# Side-chain changes in a minibinder against a Tenacibaculum DUF6438 protein

## The starting design

The starting design is a helical minibinder of 92 residues, set against a DUF6438 domain-containing protein from Tenacibaculum.

Target sequence: MKIFFLSVFLFALSCGAPKGDTNKTESNSEKETHEVAPPSVDKKEIEVNLYNRQLVLVLNDPKREDKTKEFLKNSGVQWKKKVFDNGTSKIAVVEIPNDKYDFWLNALGNSSEFKTVKVNAENVVEDLIKKEENTLLSMRKTGCFGDCPTYDITIDKQGIVSYNGKQYVLQKGKKEFQLTEKELETINNKLNKKKFSSFNDVYDNPKIMDLASTHILHDGKQVTIRLWNDDVPDELIDLHEYIEGILLKKKFFE

Starting binder sequence: MTPKELAEESLRKAPPGGLNSFLLFFAGRYFYEKYRREFPDFEGLKRFLEEVFDQMLERAVREGRLSEELAEMFRRQFRRRLKFYKKEWLEE

Predicted starting complex, target first:
């Protein structure tokens, strides 16, 4: 920021030159700035100023909102407001501390805290909200003390799967594919066999270490399963088994 | 390949640190998908899958990679999954 002003001055000085013939003068034309007369609203200019240095972030783990705010604060990024929260998806507008957009898009986009990072502009918040409202389910797999596959998926209501392979998977990084009509119908049927809201928030046995957690998010509820003991409902086991079966058939794990 | 041989090969290929996740999530679904078309009825498939999984659990316990308590829990979870596989089999 301070360096920006110094650069400008250095250019001016380098010239000591006599470009004195530049009486650019042709114009008074700089006074013709008449174009600002449009009635309304110079809408583009106003909107650019309203969105200056703003990014829109979709949280990867909505239950970590407080930790995500701390991560942003420690990075020098200001949390401005939360613009969407339906229990399983949260979207926030933030302000970056300078105009190095590519740096911040890359830094925040590579962080595990966010599933989506975009420059704010007209309709960006609305479009992201529509995308999150179109989500059928999300599933996140955390690591264990070993070589457990870690990945995230989101399935939209049209059956498009967004996959992000992290560790101990054959397919690393972001991939997208379409479920068959039968696969999507089957997942919907399994999700509707029992009200998802009726499940416990957590199924765990803290006496057993080295297990990964599975987070399943649907219809405003997050269910976390770390130990798949006898109290886990059949409907959750069935859903999870079927989804991992699809990934296995597509060779994401081997 | 016999169930015992298949179990031994699968354990040899299983990640050393991810054995619990492998046994809980992948072994049952993986074997169902791989072998489901090689049997004329589900009861034959079920007996095959049970034998392979029992051999895997027994060997993992014998090698000190799995406790008997966890092995019994994983076997109970596998039996619960077999009823979902039966429904899938009959619907296909």
């Amino acid at each position: 920021m301070k360096i920006f002003f110094l650069s400008v001055f250095l250019f001016a000085l380098s010239c000591g030159a006599p470009k004195g013939d530049t009486n650019k003068t042709e114009s008074n034309s700089e006074k013709e700035t008449h174009e600002v007369a449009p009635p309304s609203v110079d809408k583009k200019e106003i909107e650019v100023n309203l969105y200056n240095r703003q990014l829109v972030l979709v949280l990867n783990d909505p239950k970590r909102e407080d930790k995500t705010k701390e991560f942003l604060k420690n990075s020098g990024v200001q949390w401005k407001k939360k613009v969407f929260d339906n229990g399983t998806s949260k979207i926030a507008v933030v302000e970056i501390p300078n105009d190095k957009y590519d740096f911040w898009l890359n830094a925040l986009g590579n962080s595990s805290e966010f599933k989506t990072v975009k420059v704010n502009a007209e309709n960006v918040v609305e479009d992201l909200i529509k995308k999150e409202e179109n989500t059928l389910l999300s599933m996140r797999k955390t690591g264990c003390f070993g070589d457990c596959p870690t990945y995230d998926i989101t399935i939209d209501k049209q059956g498009i799967v967004s996959y992000n392979g992290k560790q101990y998977v054959l397919q690393k990084g972001k991939k997208e594919f379409q479920l068959t009509e039968k696969e999507l119908e089957t997942i919907n049927n399994k999700l509707n066999k029992k009200k998802f809201s009726s499940f416990n928030d957590v199924y765990d046995n803290p006496k057993i270490m080295d297990l990964a957690s599975t987070h399943i998010l649907h219809d405003g509820k997050q269910v976390t399963i770390r130990l798949w003991n006898d109290d886990v409902p059949d409907e959750l086991i069935d859903l999870h088994e079927y989804i991992e079966g699809i990934l296995l058939k597509k060779k994401f794990f081997e | 390949m016999t169930p015992k041989e298949l179990a031994e090969e699968s354990l040899r290929k299983a990640p050393p640190g991810g054995l619990n996740s492998f046994l809980l999530f992948f072994a049952g679904r993986y074997f169902y998908e791989k072998y489901r078309r090689e049997f004329p009825d589900f009861e034959g498939l079920k007996r095959f899958l049970e034998e392979v999984f029992d051999q895997m659990l027994e060997r993992a316990v014998r090698e000190g990679r799995l406790s008997e308590e966890l092995a019994e829990m994983f076997r109970r979870q596998f039996r619960r999954r077999l009823k979902f596989y039966k429904k899938e089999w009959l619907e296909e």

The binder sits on the target mainly through its second and fourth helices. Helix 2 lays aromatic side chains against target W228, H240, L248 and F253. Helix 4 runs from the loop around target N229 to an acidic helical face carrying target D234, D238 and E241. All structures and binding outcomes here are computed predictions, not measurements. Every mutation is in the binder, and each round is compared with the current lead, initially this design.

## Round 1: R80H and F84L

The modelled interface after R80H and F84L is plausibly far less stable. Binder R80 had hydrogen-bonded to the backbone of target V232 and paired with target D234, while binder F84 covered target D234, I237 and D238. Histidine is shorter and mostly neutral, and leucine offers less surface. No reliable pose emerges to separate their effects, and the starting design remains the lead.

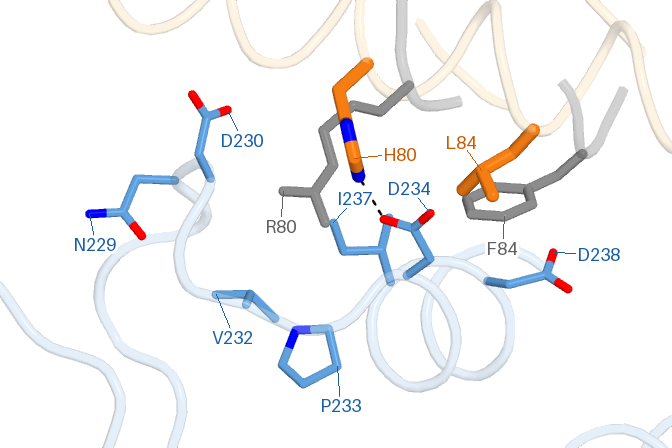
R80H and F84L near target V232, D234, I237 and D238, with old side chains in gray, new ones in orange and target residues in blue. In every panel, a dashed line is a polar contact in that particular model; the description keeps to bonds found in a majority of the models.

## Round 2: N20L and E88D

The predicted change in binding for N20L and E88D is an increase. Binder L20 gives up asparagine's hydrogen bond to target D210 but still rests against target L211, a suitably nonpolar partner. The shorter binder D88 no longer sits close to target D238, which may relieve repulsion between the acids. Either could be responsible, and both enter the current lead.

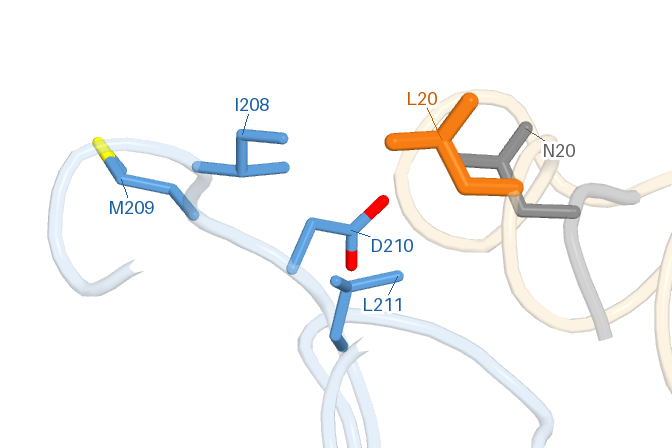
N20L beside target M209, D210 and L211.

## Round 3: Q77F and R80K

On this prediction, Q77F and R80K would make binding weaker. Binder F77 lies against target W228 and I237 but cannot make glutamine's hydrogen bond to target D230. Binder K80 keeps the salt bridge to target D234 and the bond to the V232 backbone, yet loses the backbone of target N229. The pose moves, and the thinner polar network may explain why the lead stands.

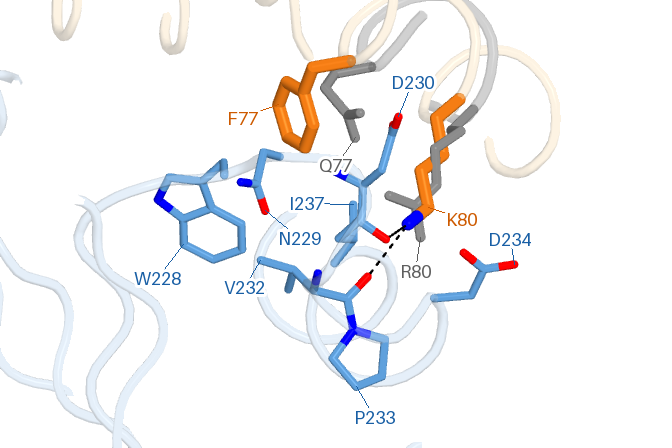
R80K and Q77F among target W228, N229, D230 and D234.

## Round 4: Y30F and Q77F

With Y30F and Q77F, the modelled interface is plausibly less stable. Without its hydroxyl, binder residue 30 loses its hydrogen bond to target E254, and it also leaves target L248. Binder F77 again exchanges the bond to target D230 for nonpolar contact. Both remove a donor from an acidic partner, and neither is retained.

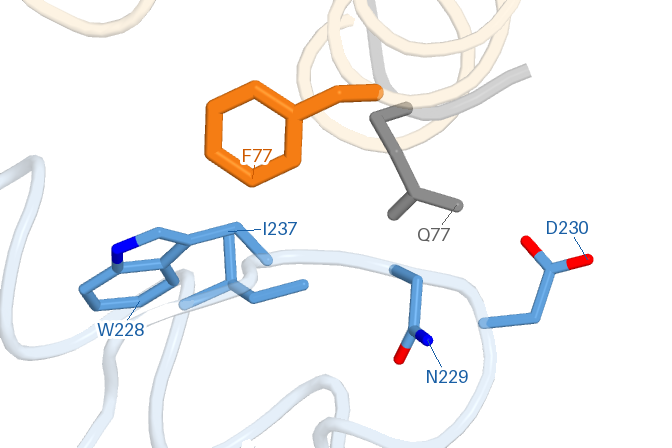
Q77F near target W228, D230 and I237.

## Round 5: L19Y and F26L

For L19Y and F26L, predicted binding decreases. Binder L19 had no persistent target contact, and tyrosine only grazes target D147, P149 and Y168. Binder residue 26 trades aromatic contact with target F253 for leucine against target E244, a poor chemical match. The binder shifts, drawing its Q77 off target W228, and the lead is unchanged.

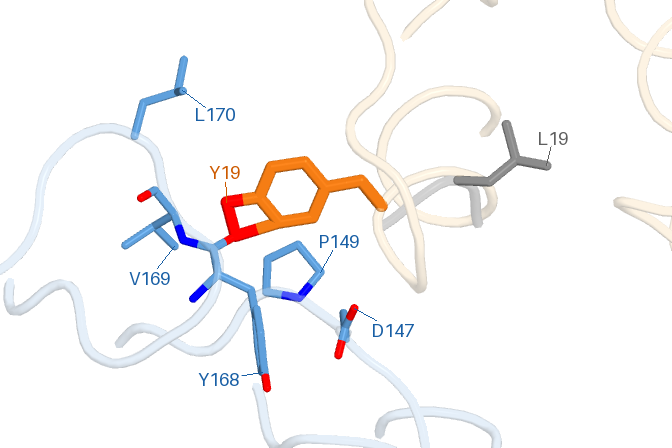
L19Y near target D147, P149 and Y168, with the old binder laid onto the new pose.

## Round 6: E33L and R80Y

E33L and R80Y are expected to make binding much weaker. Binder E33 had lain against target G245, L248 and K249, where an acid complements the lysine. Tyrosine at binder position 80 cannot reproduce arginine's salt bridge to target D234. The model finds no dependable placement for this variant, which is set aside.

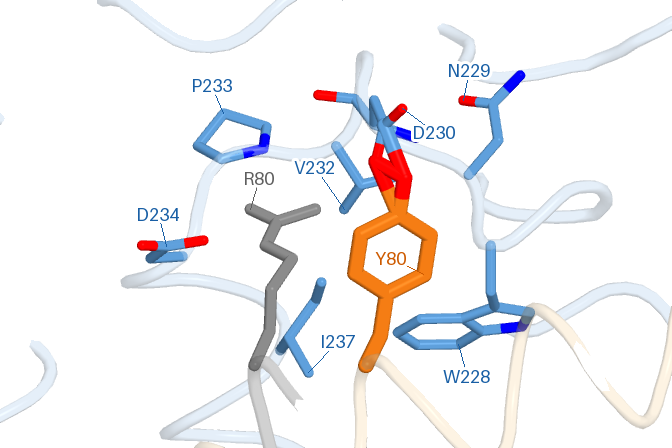
R80Y near target N229, V232 and D234.

## Round 7: G18P and E33L

After G18P and E33L, the computed interface is plausibly much less stable. Binder G18 had formed a backbone hydrogen bond with target F145. Proline, which restricts the backbone and lacks an amide hydrogen, only brushes target G146 and C148. Binder L33 keeps target G245 and K249 but loses L248, and in the altered pose binder Y30 leaves target E254. The lead stays.

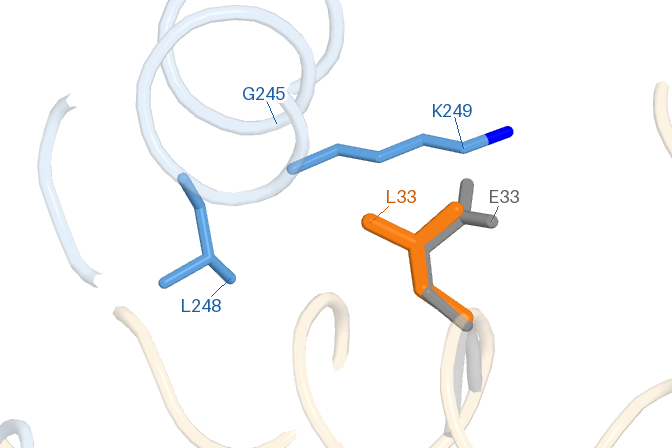
E33L beside target G245, L248 and K249, with the old binder laid onto the new pose.

## Round 8: G18R and R80K

The predicted effect of G18R and R80K is a large decrease in binding. Binder R18 leans on target D147 in place of the backbone bond to target F145, and binder P15 loses its hold on D147. Binder K80 still pairs with target D234, while one backbone bond moves from target N229 to D230. These modest changes do not readily explain so large a loss. Both mutations are dropped.

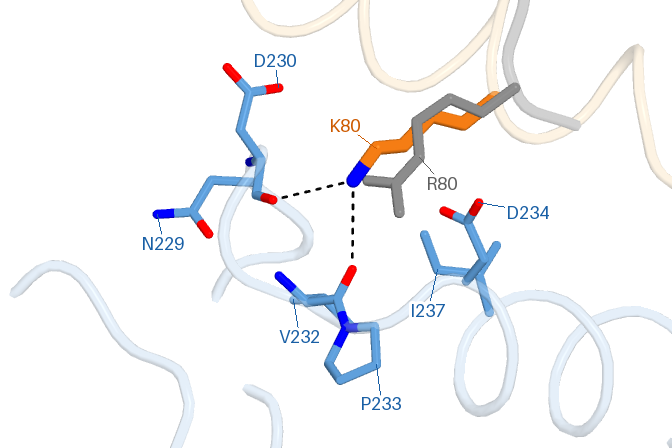
R80K near target D230, V232 and D234.

## Round 9: Y30H and R80F

On this prediction, Y30H and R80F would weaken binding greatly. Histidine is shorter than the binder tyrosine that reached target L248 and E254. Phenylalanine has neither the charge nor the donors that binder R80 offered target D234 and the neighbouring backbone. With no trustworthy pose, these explanations remain inferences, and the lead holds.

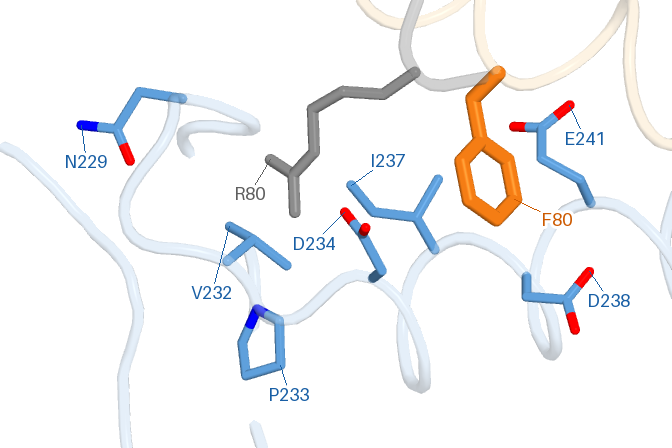
R80F near target V232, D234 and I237.

## Round 10: F25N and F84Y

The modelled interface after F25N and F84Y is plausibly far less stable. Binder F25 had covered target P149, E244 and F253, whereas asparagine makes only glancing contact with target W228 and E241. Binder Y84 preserves the ring's packing and adds a hydrogen bond to the target D234 backbone. The pose shifts, and contact lost without replacement at position 25 seems the likelier cause. Neither mutation is kept.

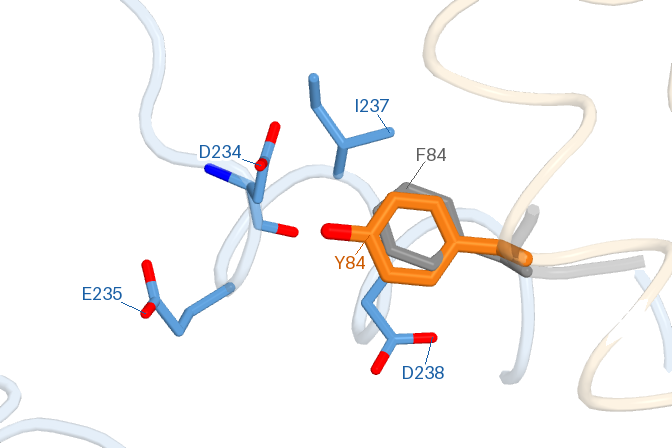
F84Y against target D234, I237 and D238.

## Round 11: R80P and E92D

For R80P and E92D, the predicted change is a steep fall in binding. Proline removes the side chain that engaged target N229, V232 and D234, and probably distorts binder helix 4. Binder E92 had only skimmed target K182 and K249, so shortening it seems less consequential. No convincing complex is obtained, and the lead remains.

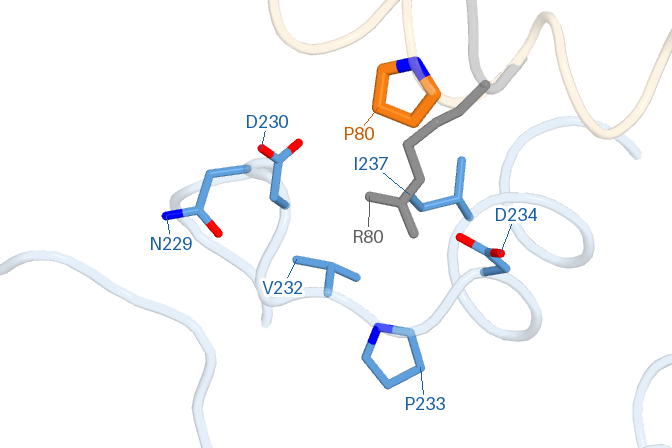
R80P near target N229, V232 and D234.

## Round 12: G18R and Q77F

G18R and Q77F would leave predicted binding about the same. In a shifted pose, binder R18 lies against target P149 and F253 and hydrogen-bonds to the F253 backbone, while binder G17 gains a backbone bond to target D147. These gains may offset the lost bonds from binder residue 18 to target F145 and residue 77 to target D230. The lead is not replaced, but the contrast with round 8 suggests that R18's effect depends on its companion mutation.

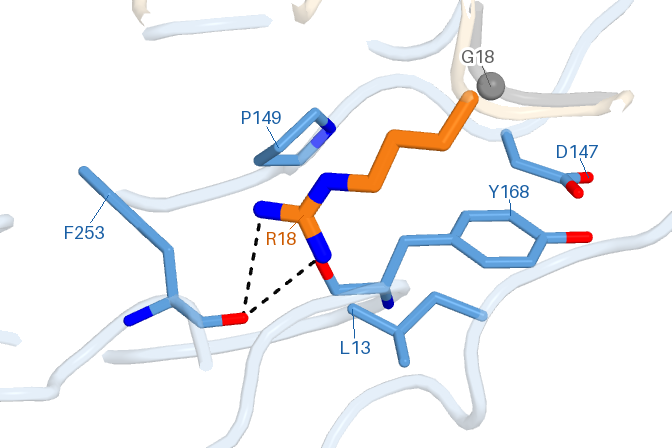
G18R near target D147, P149 and F253, with the old binder laid onto the new pose.

## Round 13: Y30Q and R81Q

With Y30Q and R81Q, the computed interface is plausibly much less stable. Binder Q30 keeps target L248 but loses E254. Binder R81 had lain along target I237 and formed a salt bridge with target E241, which neutral glutamine scarcely reaches. The binder also moves, bringing its R29 near the like charge of target K249. The lead is unchanged.

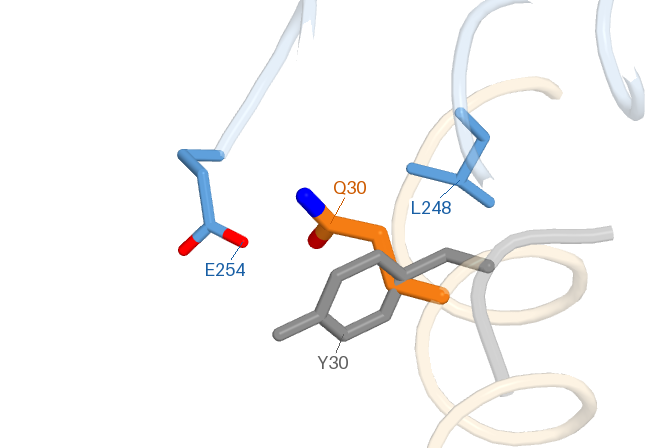
Y30Q beside target L248 and E254.

## Round 14: L20W and R80N

Predicted binding drops sharply with L20W and R80N. Tryptophan may be too bulky where binder L20 met target L211. Asparagine is polar but probably lacks the reach, as well as the charge, to link the target's N229 and V232 backbone with D234. The placement is too uncertain to assign contacts, and the pair is discarded.

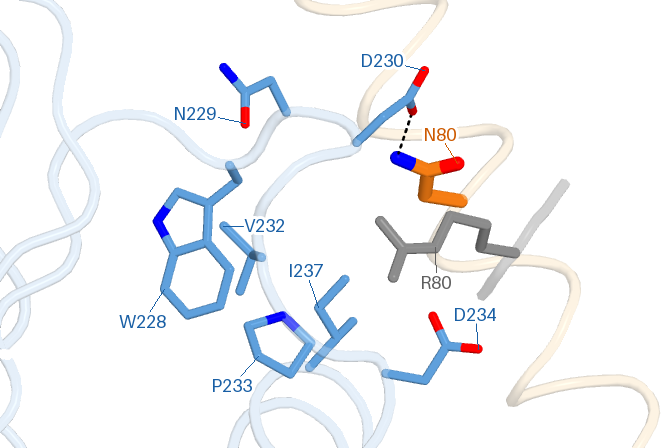
R80N near target N229, V232 and D234.

## Round 15: P16K and F25E

On this prediction, P16K and F25E would make binding stronger. Binder residue 16 has no lasting target contact before or after. Binder E25 gives up phenylalanine's packing but, in a new pose, forms a salt bridge with target K141 and rests on target W228. Binder S21 also gains the backbone of target A212. The charge pair, unavailable to asparagine in round 10, is a plausible cause, although proline's removal may contribute. Both mutations join the current lead.

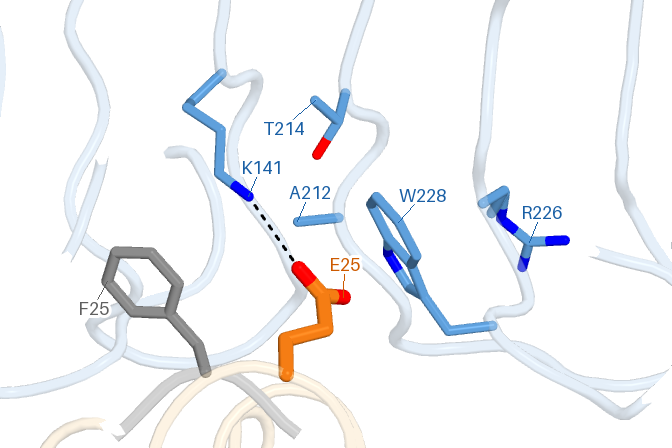
F25E near target K141, A212 and W228, with the old binder laid onto the new pose.

## Round 16: A14M and E33D

The modelled interface after A14M and E33D is plausibly far less stable. Neither alanine nor methionine at binder position 14 engages the target steadily. Binder D33 keeps its charge but leaves target G245 and L248 and hardly reaches K249, suggesting that length matters here. As the pose changes, binder L20 loses target L211 and binder Q77 loses target D230. The lead stands.

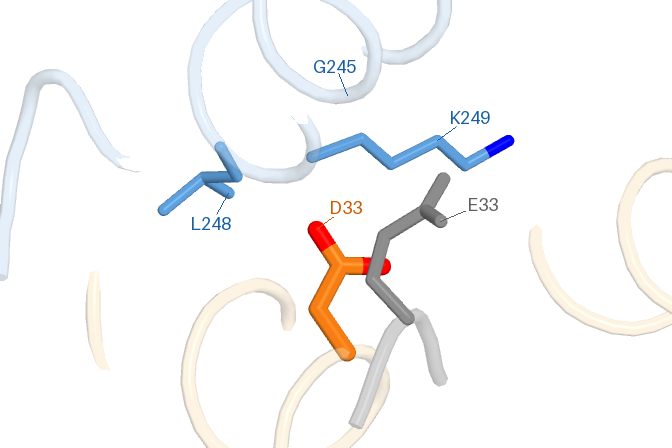
E33D beside target G245, L248 and K249.

## Round 17: L20N and F26Q

The predicted change in binding for L20N and F26Q is an increase. The restored binder N20 touches target L211 and hydrogen-bonds to the backbone of target M209. Binder Q26 abandons the ring's contacts with target L248 and F253, only grazing target L10 and P149. Meanwhile, binder R29 gains salt bridges to target E241 and E244, which may outweigh the lost packing. Both mutations are carried forward.

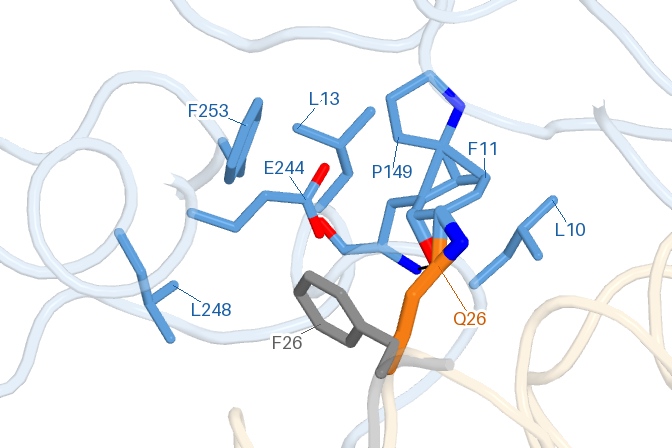
F26Q among target L10, P149, L248 and F253.

## What the target wants from a binder

The round 17 design is the best overall, with a confidently modelled interface and predicted binding far stronger than at the start. It carries P16K, F25E, F26Q and E88D.

Final binder sequence: MTPKELAEESLRKAPKGGLNSFLLEQAGRYFYEKYRREFPDFEGLKRFLEEVFDQMLERAVREGRLSEELAEMFRRQFRRRLKFYKKDWLEE

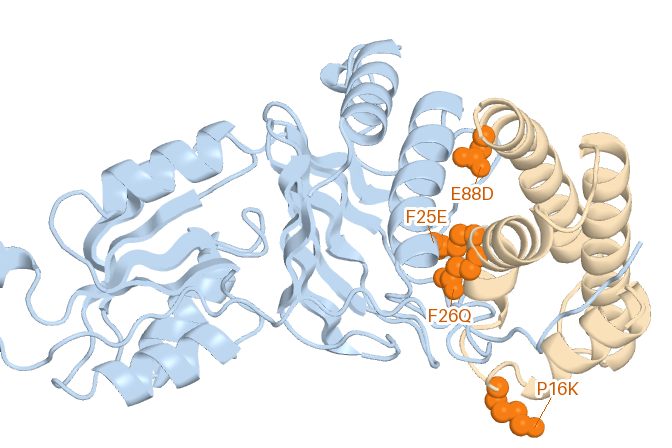
The whole final complex, with the target in pale blue, the binder in pale orange and side chains that differ from the start as orange spheres.

Because mutations came in pairs, individual preferences are inferred. On binder helix 4, the predictions favor long, positive side chains facing the target's acids: R80 for D234 and the nearby backbone, and R81 for E241. Every variant replacing R80 fares worse, and only those with lysine keep a credible pose. Binder Q77 supplies hydrogen bonds to target N229 and D230, while binder F84 provides a ring over target I237.

On binder helix 2, the predictions favor E25 opposite target K141, R29 opposite target E241 and E244, and Y30 and E33 against target L248, with E33 also reaching K249. Position 20 accommodates asparagine or leucine beside target L211, and positions 25 and 26 need not be aromatic. Binder F22, K34, Y35 and F48 also meet the target's N-terminal loop in the final model, though no round tests them.

The predictions argue against neutralizing binder R80 or R81, shortening E33 or making it nonpolar, replacing Y30, and placing proline at position 18 or 80. Overall, they favor side chains with the charge and length to reach a specific target partner over added hydrophobic bulk.